Side-chain swaps in a minibinder against the IAA19 PB1 domain

The starting design is an 88-residue minibinder that lays its third strand alongside a strand of the target, the PB1 domain of Arabidopsis thaliana auxin-responsive protein IAA19.

Target sequence: LGYVKVSMDGVPYLRKMDLGSSQGYDDLAFALDKLFGFRGIGVALKDGDNCEYVTIYEDKDGDWMLAGDVPWGMFLESCKRLRIMKRSD

Starting binder: SPLITMSMTEDPDTGALRVVISMREDVPGAVEFRLARENGNEYELVIDRDSSGKLIITLYDADGNPVKIEVDITKENPDTLKITVIIN

Co-folded model of the target and the binder:
Amino acid sequence: LGYVKVSMDGVPYLRKMDLGSSQGYDDLAFALDKLFGFRGIGVALKDGDNCEYVTIYEDKDGDWMLAGDVPWGMFLESCKRLRIMKRSD
Amino acid sequence: SPLITMSMTEDPDTGALRVVISMREDVPGAVEFRLARENGNEYELVIDRDSSGKLIITLYDADGNPVKIEVDITKENPDTLKITVIIN
């Protein structure tokens, strides 16, 4: 584990976060909001259908997955990087 | 207001790249920007803090080699820093 890079669509910068310090998807949601100025990412992570953004991650095989689709432990072991992706029409 | 903003201009005569970042003073940890000149040359700009909280600003080229920069840091207002980086 360790630090992963986090990007957000429409934002010109990347952040880093220590996934090991999070205790689950609720903690992740709060940490992501903090990294990008409380833009409602936490709500999007919990309720992806009703939000402007969806959070995805790249796993060890290079496949992009939805954050929240797998158990937290599996996410921690496989996550290479995170992208807060703006939903498109 | 946005937590961090960035604008970038390239001098058409000299090729100097001027990057202006507005960043709230309370932003913790590292912030990274991927930059590209019009000719396609790419850089990674990293803004971080040392253990005392002092800003450390570093530029790397596409090969990961450090690149010399000029940096100016001023307060834009009581809680916001203006960071100007010149890449010649």
């Amino acid at each position: 584990l360790g630090y992963v890079k986090v990007s957000m669509d429409g934002v010109p910068y990347l952040r880093k976060m220590d996934l090991g310090s999070s205790q689950g998807y609720d903690d992740l949601a709060f940490a992501l909001d903090k990294l990008f100025g409380f833009r409602g990412i936490g709500v999007a992570l919990k309720d992806g259908d009703n939000c402007e953004y969806v959070t995805i991650y790249e796993d060890k095989d290079g496949d992009w997955m939805l954050a929240g689709d797998v158990p937290w432990g599996m996410f921690l072991e496989s996550c290479k990087r995170l992208r807060i992706m703006k939903r498109s029409d | 207001s946005p937590l961090i903003t960035m604008s970038m201009t390239e001098d058409p005569d000299t090729g100097a790249l001027r990057v202006v970042i507005s960043m709230r003073e309370d932003v913790p940890g590292a912030v990274e920007f991927r930059l590209a000149r019009e000719n396609g040359n790419e850089y990674e700009l990293v803004i971080d803090r040392d253990s005392s909280g002092k800003l450390i600003i570093t530029l790397y080229d596409a090969d990961g080699n450090p690149v010399k920069i000029e940096v100016d840091i001023t307060k834009e207002n009581p809680d916001t820093l203006k960071i100007t980086v010149i890449i010649n």

Binder E32 pairs its backbone with target L14, and neighbours V31 and F33 cover target P12, Y13 and R15. The binder's N-terminal segment reaches target P12, Y13, F36 and G37. Nothing here is measured in a lab: both the structures and the effects of the swaps are computed. Every swap is made in the binder, on the running best.

Round 1. K75→P changes a lysine in strand 6 that has no lasting contact with the target. The design ranks about the same, and the start remains the running best. Proline makes no contact either, which probably explains the indifference, although binder E32 loses its salt bridge to target K16.

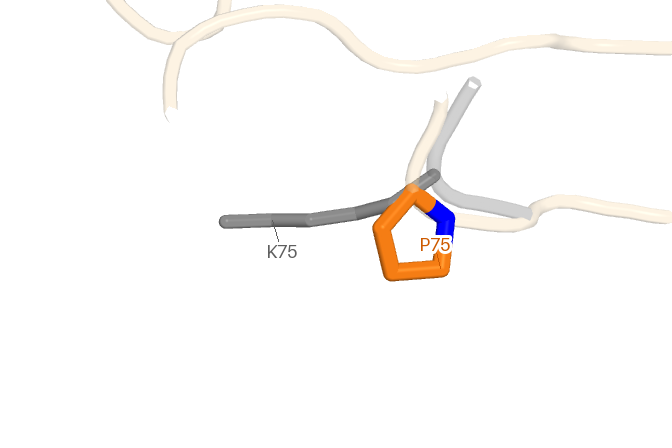
K75→P, with no target residue near enough to draw; close-ups show the old side chain in gray, the new in orange and target residues in blue. Only one of the repeated predictions is pictured each time, with dashes for its possible hydrogen bonds; only those that persist from model to model count as bonds in the text.

Round 2. L3→W and V31→R replace a loop leucine resting on target F36 and G37 and a strand valine lying against target Y13 and R15. The pair ranks worse and is dropped. The complex is too uncertain to read contacts from. Tryptophan's bulk or an arginine beside target R15 could be responsible.

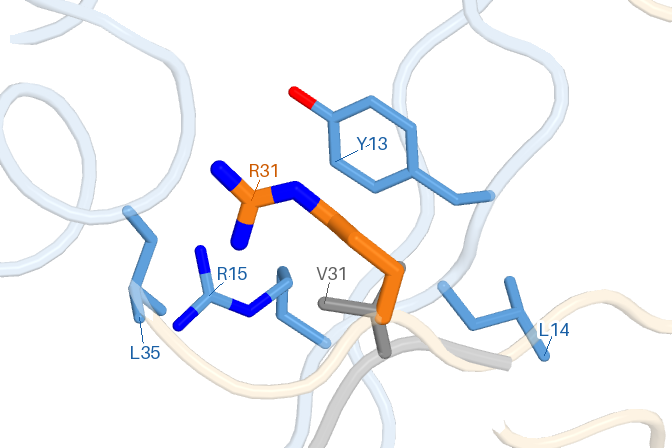
V31→R with target Y13, L14, R15 and L35.

Round 3. E32→F replaces the strand 3 glutamate that forms salt bridges with target K5 and K16. This ranks far higher and becomes the running best. The backbone pairing with target L14 survives, the ring lies against target K5, L14, R15 and K16, and binder R34 now touches L14. Lysine and arginine have long hydrocarbon stems, so this charged patch plausibly offers a good bed for an aromatic ring.

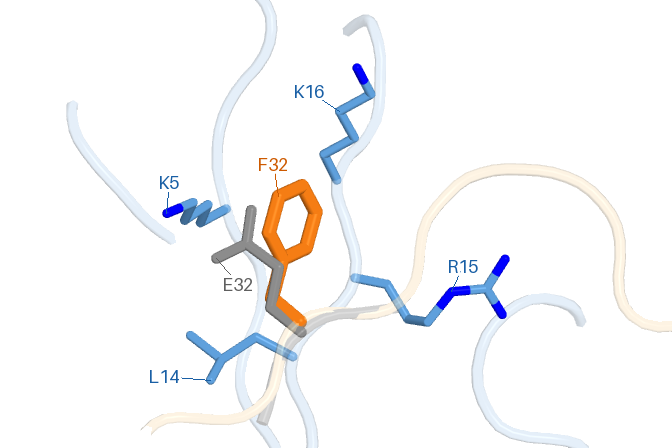
E32→F with target K5, L14, R15 and K16.

Round 4. V31→S comes with R34→Q. The valine contacts target Y13 and R15, while the arginine touches target L14 and sits near the like charges of target K5 and R81. Together they are predicted to weaken binding, and neither is kept. Serine hydrogen bonds to R15 and glutamine still reaches L14, but the valine's packing is gone and binder F33 leaves target P12. Lost nonpolar contact may outweigh any relief from repulsion.

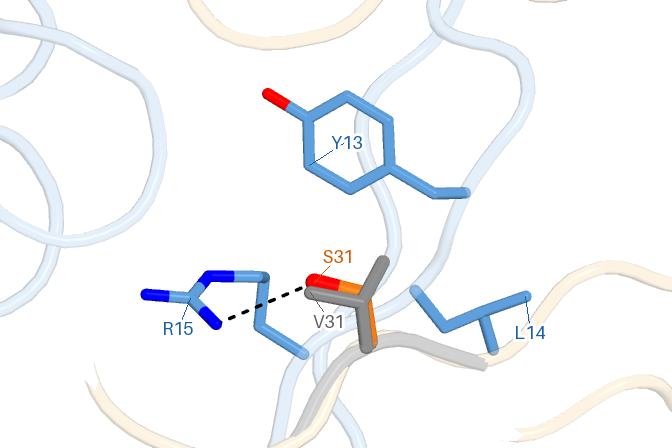
V31→S with target Y13, L14 and R15.

Round 5. G29→D and K54→T alter a loop glycine that only grazes target R15 and a strand 5 lysine away from the interface. The result ranks lower and is set aside. Aspartate forms a salt bridge with R15, but binder P28 loses its backbone hydrogen bond to that residue. The loop may need glycine's flexibility, though T54, which makes no contact, could also contribute.

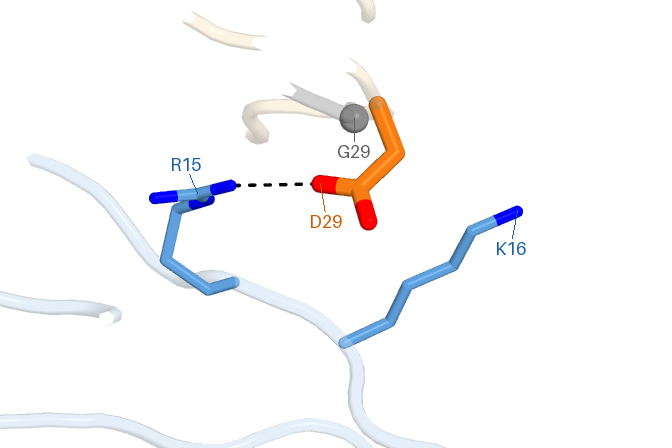
G29→D with target R15 and K16.

Round 6. F33→L changes the strand 3 ring that sits against target P12 and Y13. The design ranks far worse, so phenylalanine stays. Leucine reaches only Y13, and binder M6 also loses P12. A flat ring probably fits this proline and tyrosine surface better than a smaller, branched side chain.

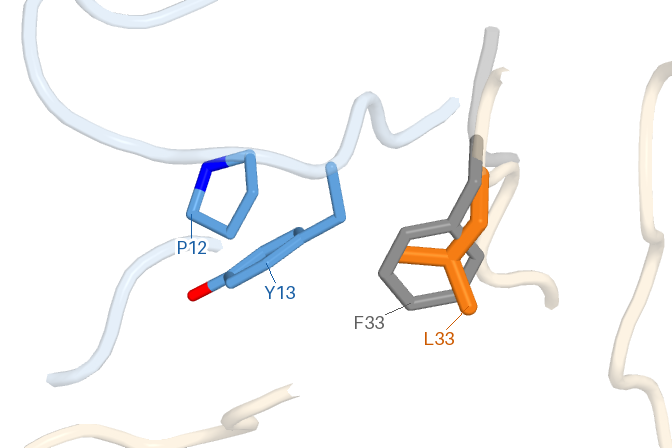
F33→L with target P12 and Y13.

Round 7. V31→P replaces the valine against target Y13 and R15, this time alone. Predicted binding weakens sharply, and the swap is discarded. Proline keeps only Y13, while binder A30 loses its backbone hydrogen bond to R15 and binder E44 its salt bridge to target K5. Proline's constrained backbone likely distorts the start of the pairing strand.

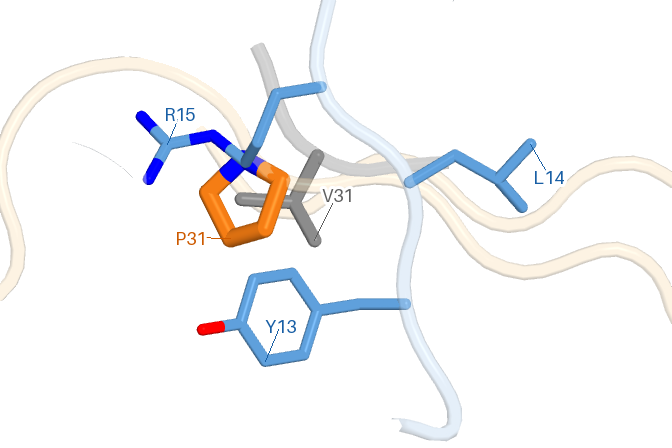
V31→P with target Y13, L14 and R15.

Round 8. F33→W puts a larger aromatic where phenylalanine meets target P12 and Y13. It ranks far lower and is not kept. Tryptophan touches only Y13, binder M6 comes off P12, and binder R34 comes off target L14. With both leucine and tryptophan faring poorly, the site seems to select for shape as well as hydrophobicity.

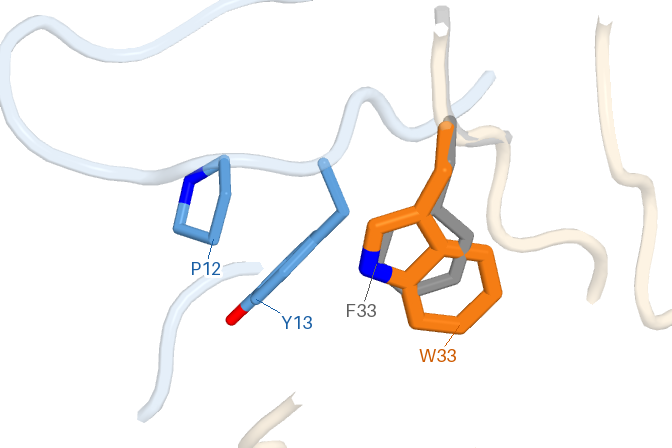
F33→W with target P12 and Y13.

Round 9. F33→I and R34→K change the ring on target P12 and Y13 and the arginine on target L14. The running best holds, as this pair ranks worse. Isoleucine just brushes P12 and Y13, and lysine makes no consistent contact. Thinner packing is the likely cost, but it cannot be assigned to either swap alone.

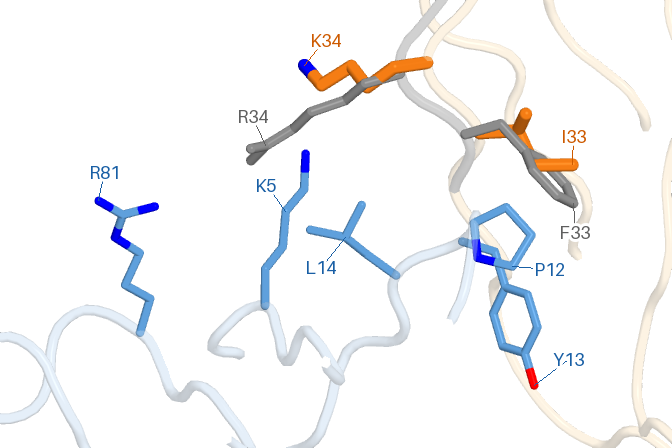
F33→I and R34→K with target K5, P12, Y13, L14 and R81.

Round 10. P28→T changes a loop proline whose backbone hydrogen bonds to target R15. The design ranks better and is the new running best. Threonine keeps the same bond, and binder F33 actually loses touch with target P12, so the contacts do not explain the gain. A less rigid loop is one possibility.

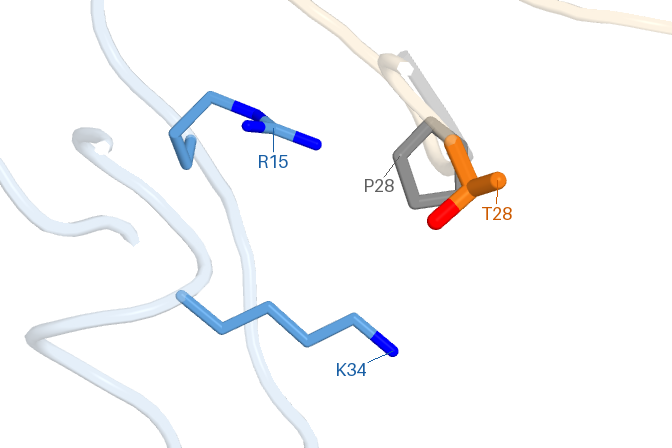
P28→T with target R15 and K34.

Round 11. F32→N puts a small polar side chain in place of the ring spanning target K5, L14, R15 and K16. It ranks far worse and is dropped. Asparagine retains only the backbone pairing with L14, and the contacts of binder R34 with L14 and binder E44 with K5 disappear. Strand pairing apparently needs side-chain packing to support it.

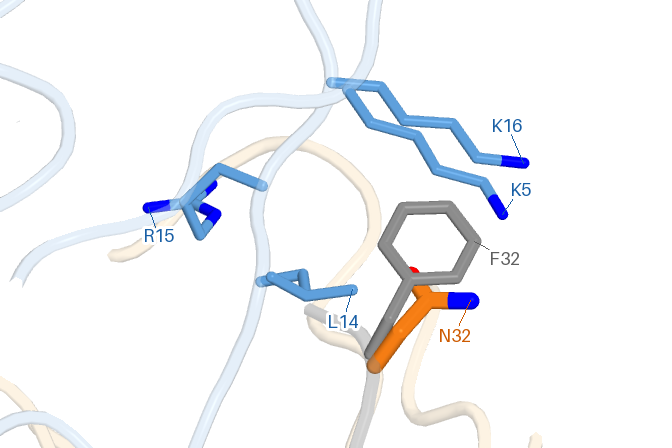
F32→N with target K5, L14, R15 and K16.

Round 12. L3→F and I4→A change the leucine, now touching only target F36, and the strand 1 isoleucine against target Y13. The pair is predicted to strengthen binding, and both swaps join the running best. F3 nestles against target Y13, R15 and F36 and makes a backbone hydrogen bond to Y13. A4 keeps Y13 and binder P2 gains it, while binder F33 regains target P12 and M6 loses it. The larger ring and smaller neighbour may together let the N-terminus settle closer.

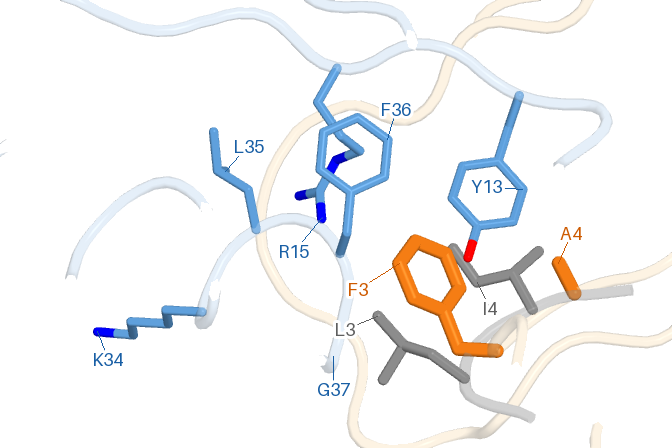
L3→F and I4→A with target Y13, R15, K34, L35, F36 and G37.

Round 13. F32→E restores the original glutamate in place of the ring on target K5, L14, R15 and K16. The reversion ranks lower, and F32 stays. Glutamate keeps the backbone pairing, forms salt bridges with K5 and K16, and has some packing with L14 and K16. As in round 3, broad coverage by a ring seems worth more than pairing these exposed charges.

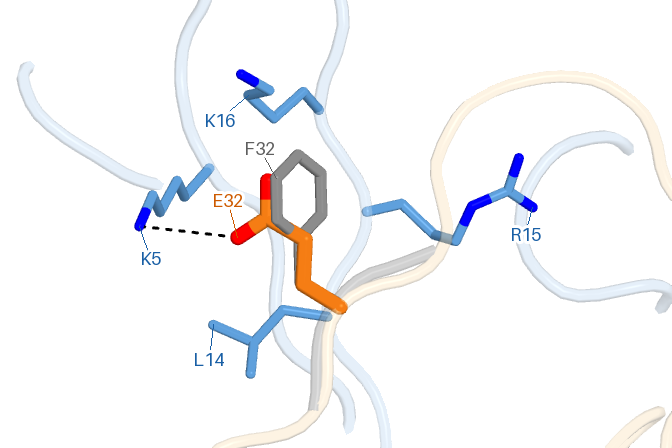
F32→E with target K5, L14, R15 and K16.

Round 14. A4→Q and F32→L replace the alanine against target Y13 and the ring over the target's K5 and L14 to K16 patch. This ranks far worse, and neither is carried forward. Leucine touches the same residues as the ring, but glutamine loses Y13, as does binder P2. Binder F3 gives up its hydrogen bond to Y13 and its contact with target F36. That suggests glutamine unseats the N-terminus, though leucine may share the blame.

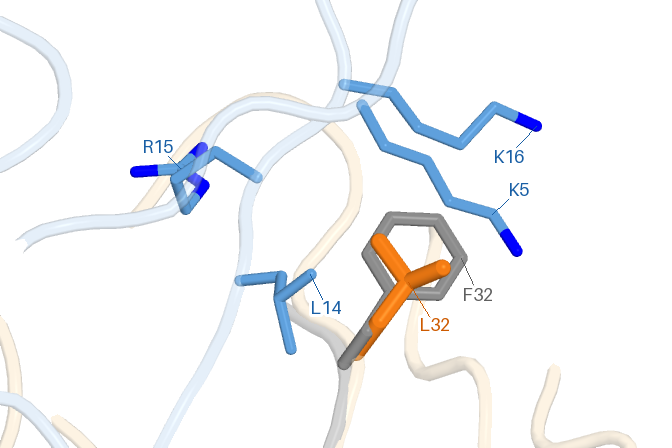
F32→L with target K5, L14, R15 and K16.

Round 15. F3→H changes the ring that contacts target Y13, R15 and F36. Binding is predicted to weaken, so F3 remains. Histidine keeps its hold on Y13 and F36, spreads to target L35 and G37, and adds hydrogen bonds to their backbone and to R15, while binder P2 loses Y13. The new bonds may not repay the cost of stripping water from a polar ring.

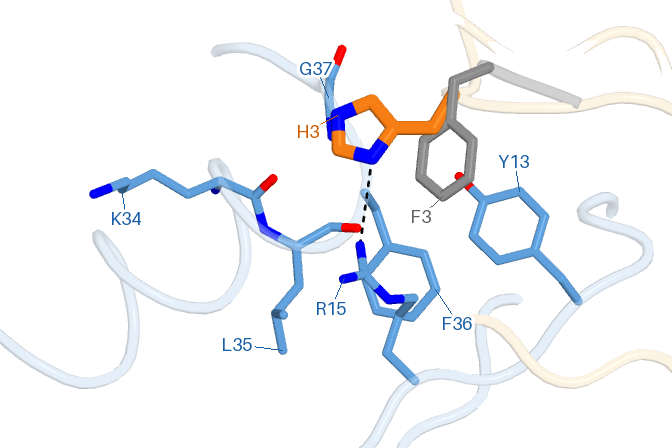
F3→H with target Y13, R15, L35, F36 and G37.

Round 16. F3→Y and F33→L alter the rings on target Y13, R15 and F36 and on target P12 and Y13. The combination ranks worse and is left behind. Tyrosine hydrogen bonds to the backbone of target K34 and G37 and lies against L35, F36 and G37, giving up its packing with Y13 and R15. Leucine again misses P12. Since F33→L was costly alone, tyrosine's own effect is unclear.

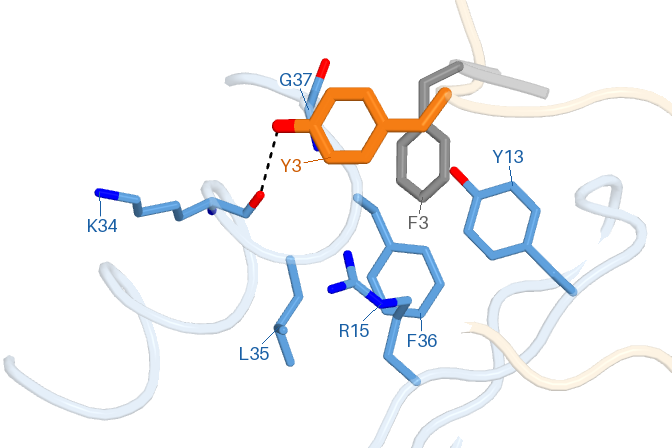
F3→Y with target Y13, R15, K34, L35, F36 and G37.

Round 17. G29→D, now by itself, replaces the glycine at the edge of target R15. It ranks lower, and glycine stays. Aspartate only skims R15, and binder T28 loses its backbone hydrogen bond there. Position 28 lost the same bond in round 5, which suggests glycine lets the loop take the shape that bond needs.

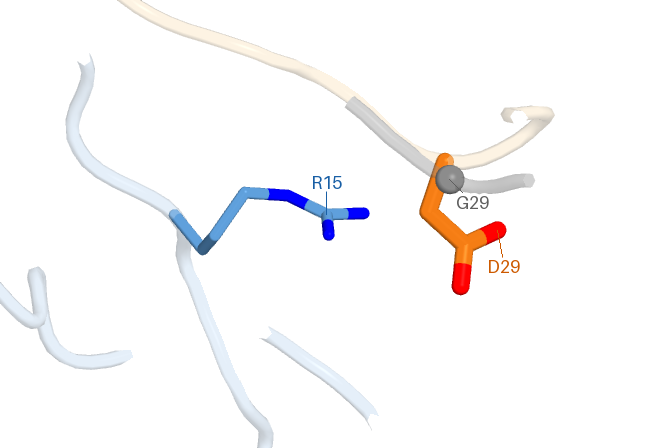
G29→D with target R15.

Round 18. A30→G and E44→Y change an alanine whose backbone hydrogen bonds to target R15 and the strand 4 glutamate salt-bridged to target K5. The design ranks far lower, and both are dropped. Glycine keeps the backbone bond, and tyrosine trades the salt bridge for a hydrogen bond to K5. A floppier loop, the lost charge pair or both could account for it.

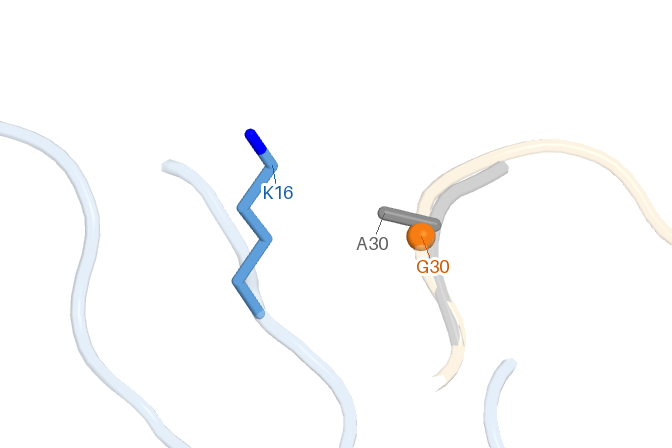
A30→G with target K16.

The best design overall is the one from round 12, carrying L3→F, I4→A, P28→T and E32→F. It ranks far better than the start, and its interface is predicted with confidence.

Final binder: SPFATMSMTEDPDTGALRVVISMREDVTGAVFFRLARENGNEYELVIDRDSSGKLIITLYDADGNPVKIEVDITKENPDTLKITVIIN

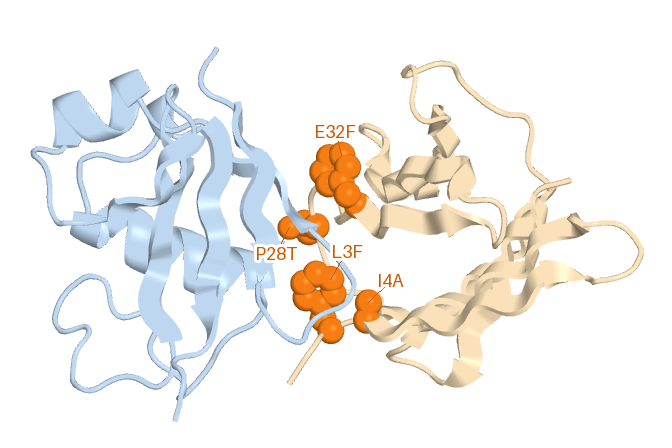
The whole final complex, with the target in pale blue, the binder in pale orange and side chains that differ from the start as orange spheres.

For this target, the predictions favor a strand paired with target L14 and backed by well-fitted nonpolar side chains. Binder position 32 wants phenylalanine across target K5, L14, R15 and K16, position 33 wants phenylalanine against target P12 and Y13, and valine suits position 31. At the N-terminus, the favored pairing is phenylalanine at 3 with alanine at 4, gathered around target Y13 and F36. The binder loop does best with T28 and G29, offering backbone hydrogen bonds from positions 28 and 30 to target R15. Binder A30, R34 and E44, which pairs with target K5, are reasonable to keep, though each was only changed alongside another swap.

The predictions argue against proline at 31, glutamate or asparagine at 32, leucine or tryptophan at 33, aspartate at 29 and histidine at 3. Although this face of the target is rich in positive charge, trading snug packing or loop geometry for a new salt bridge or hydrogen bond tends to rank lower.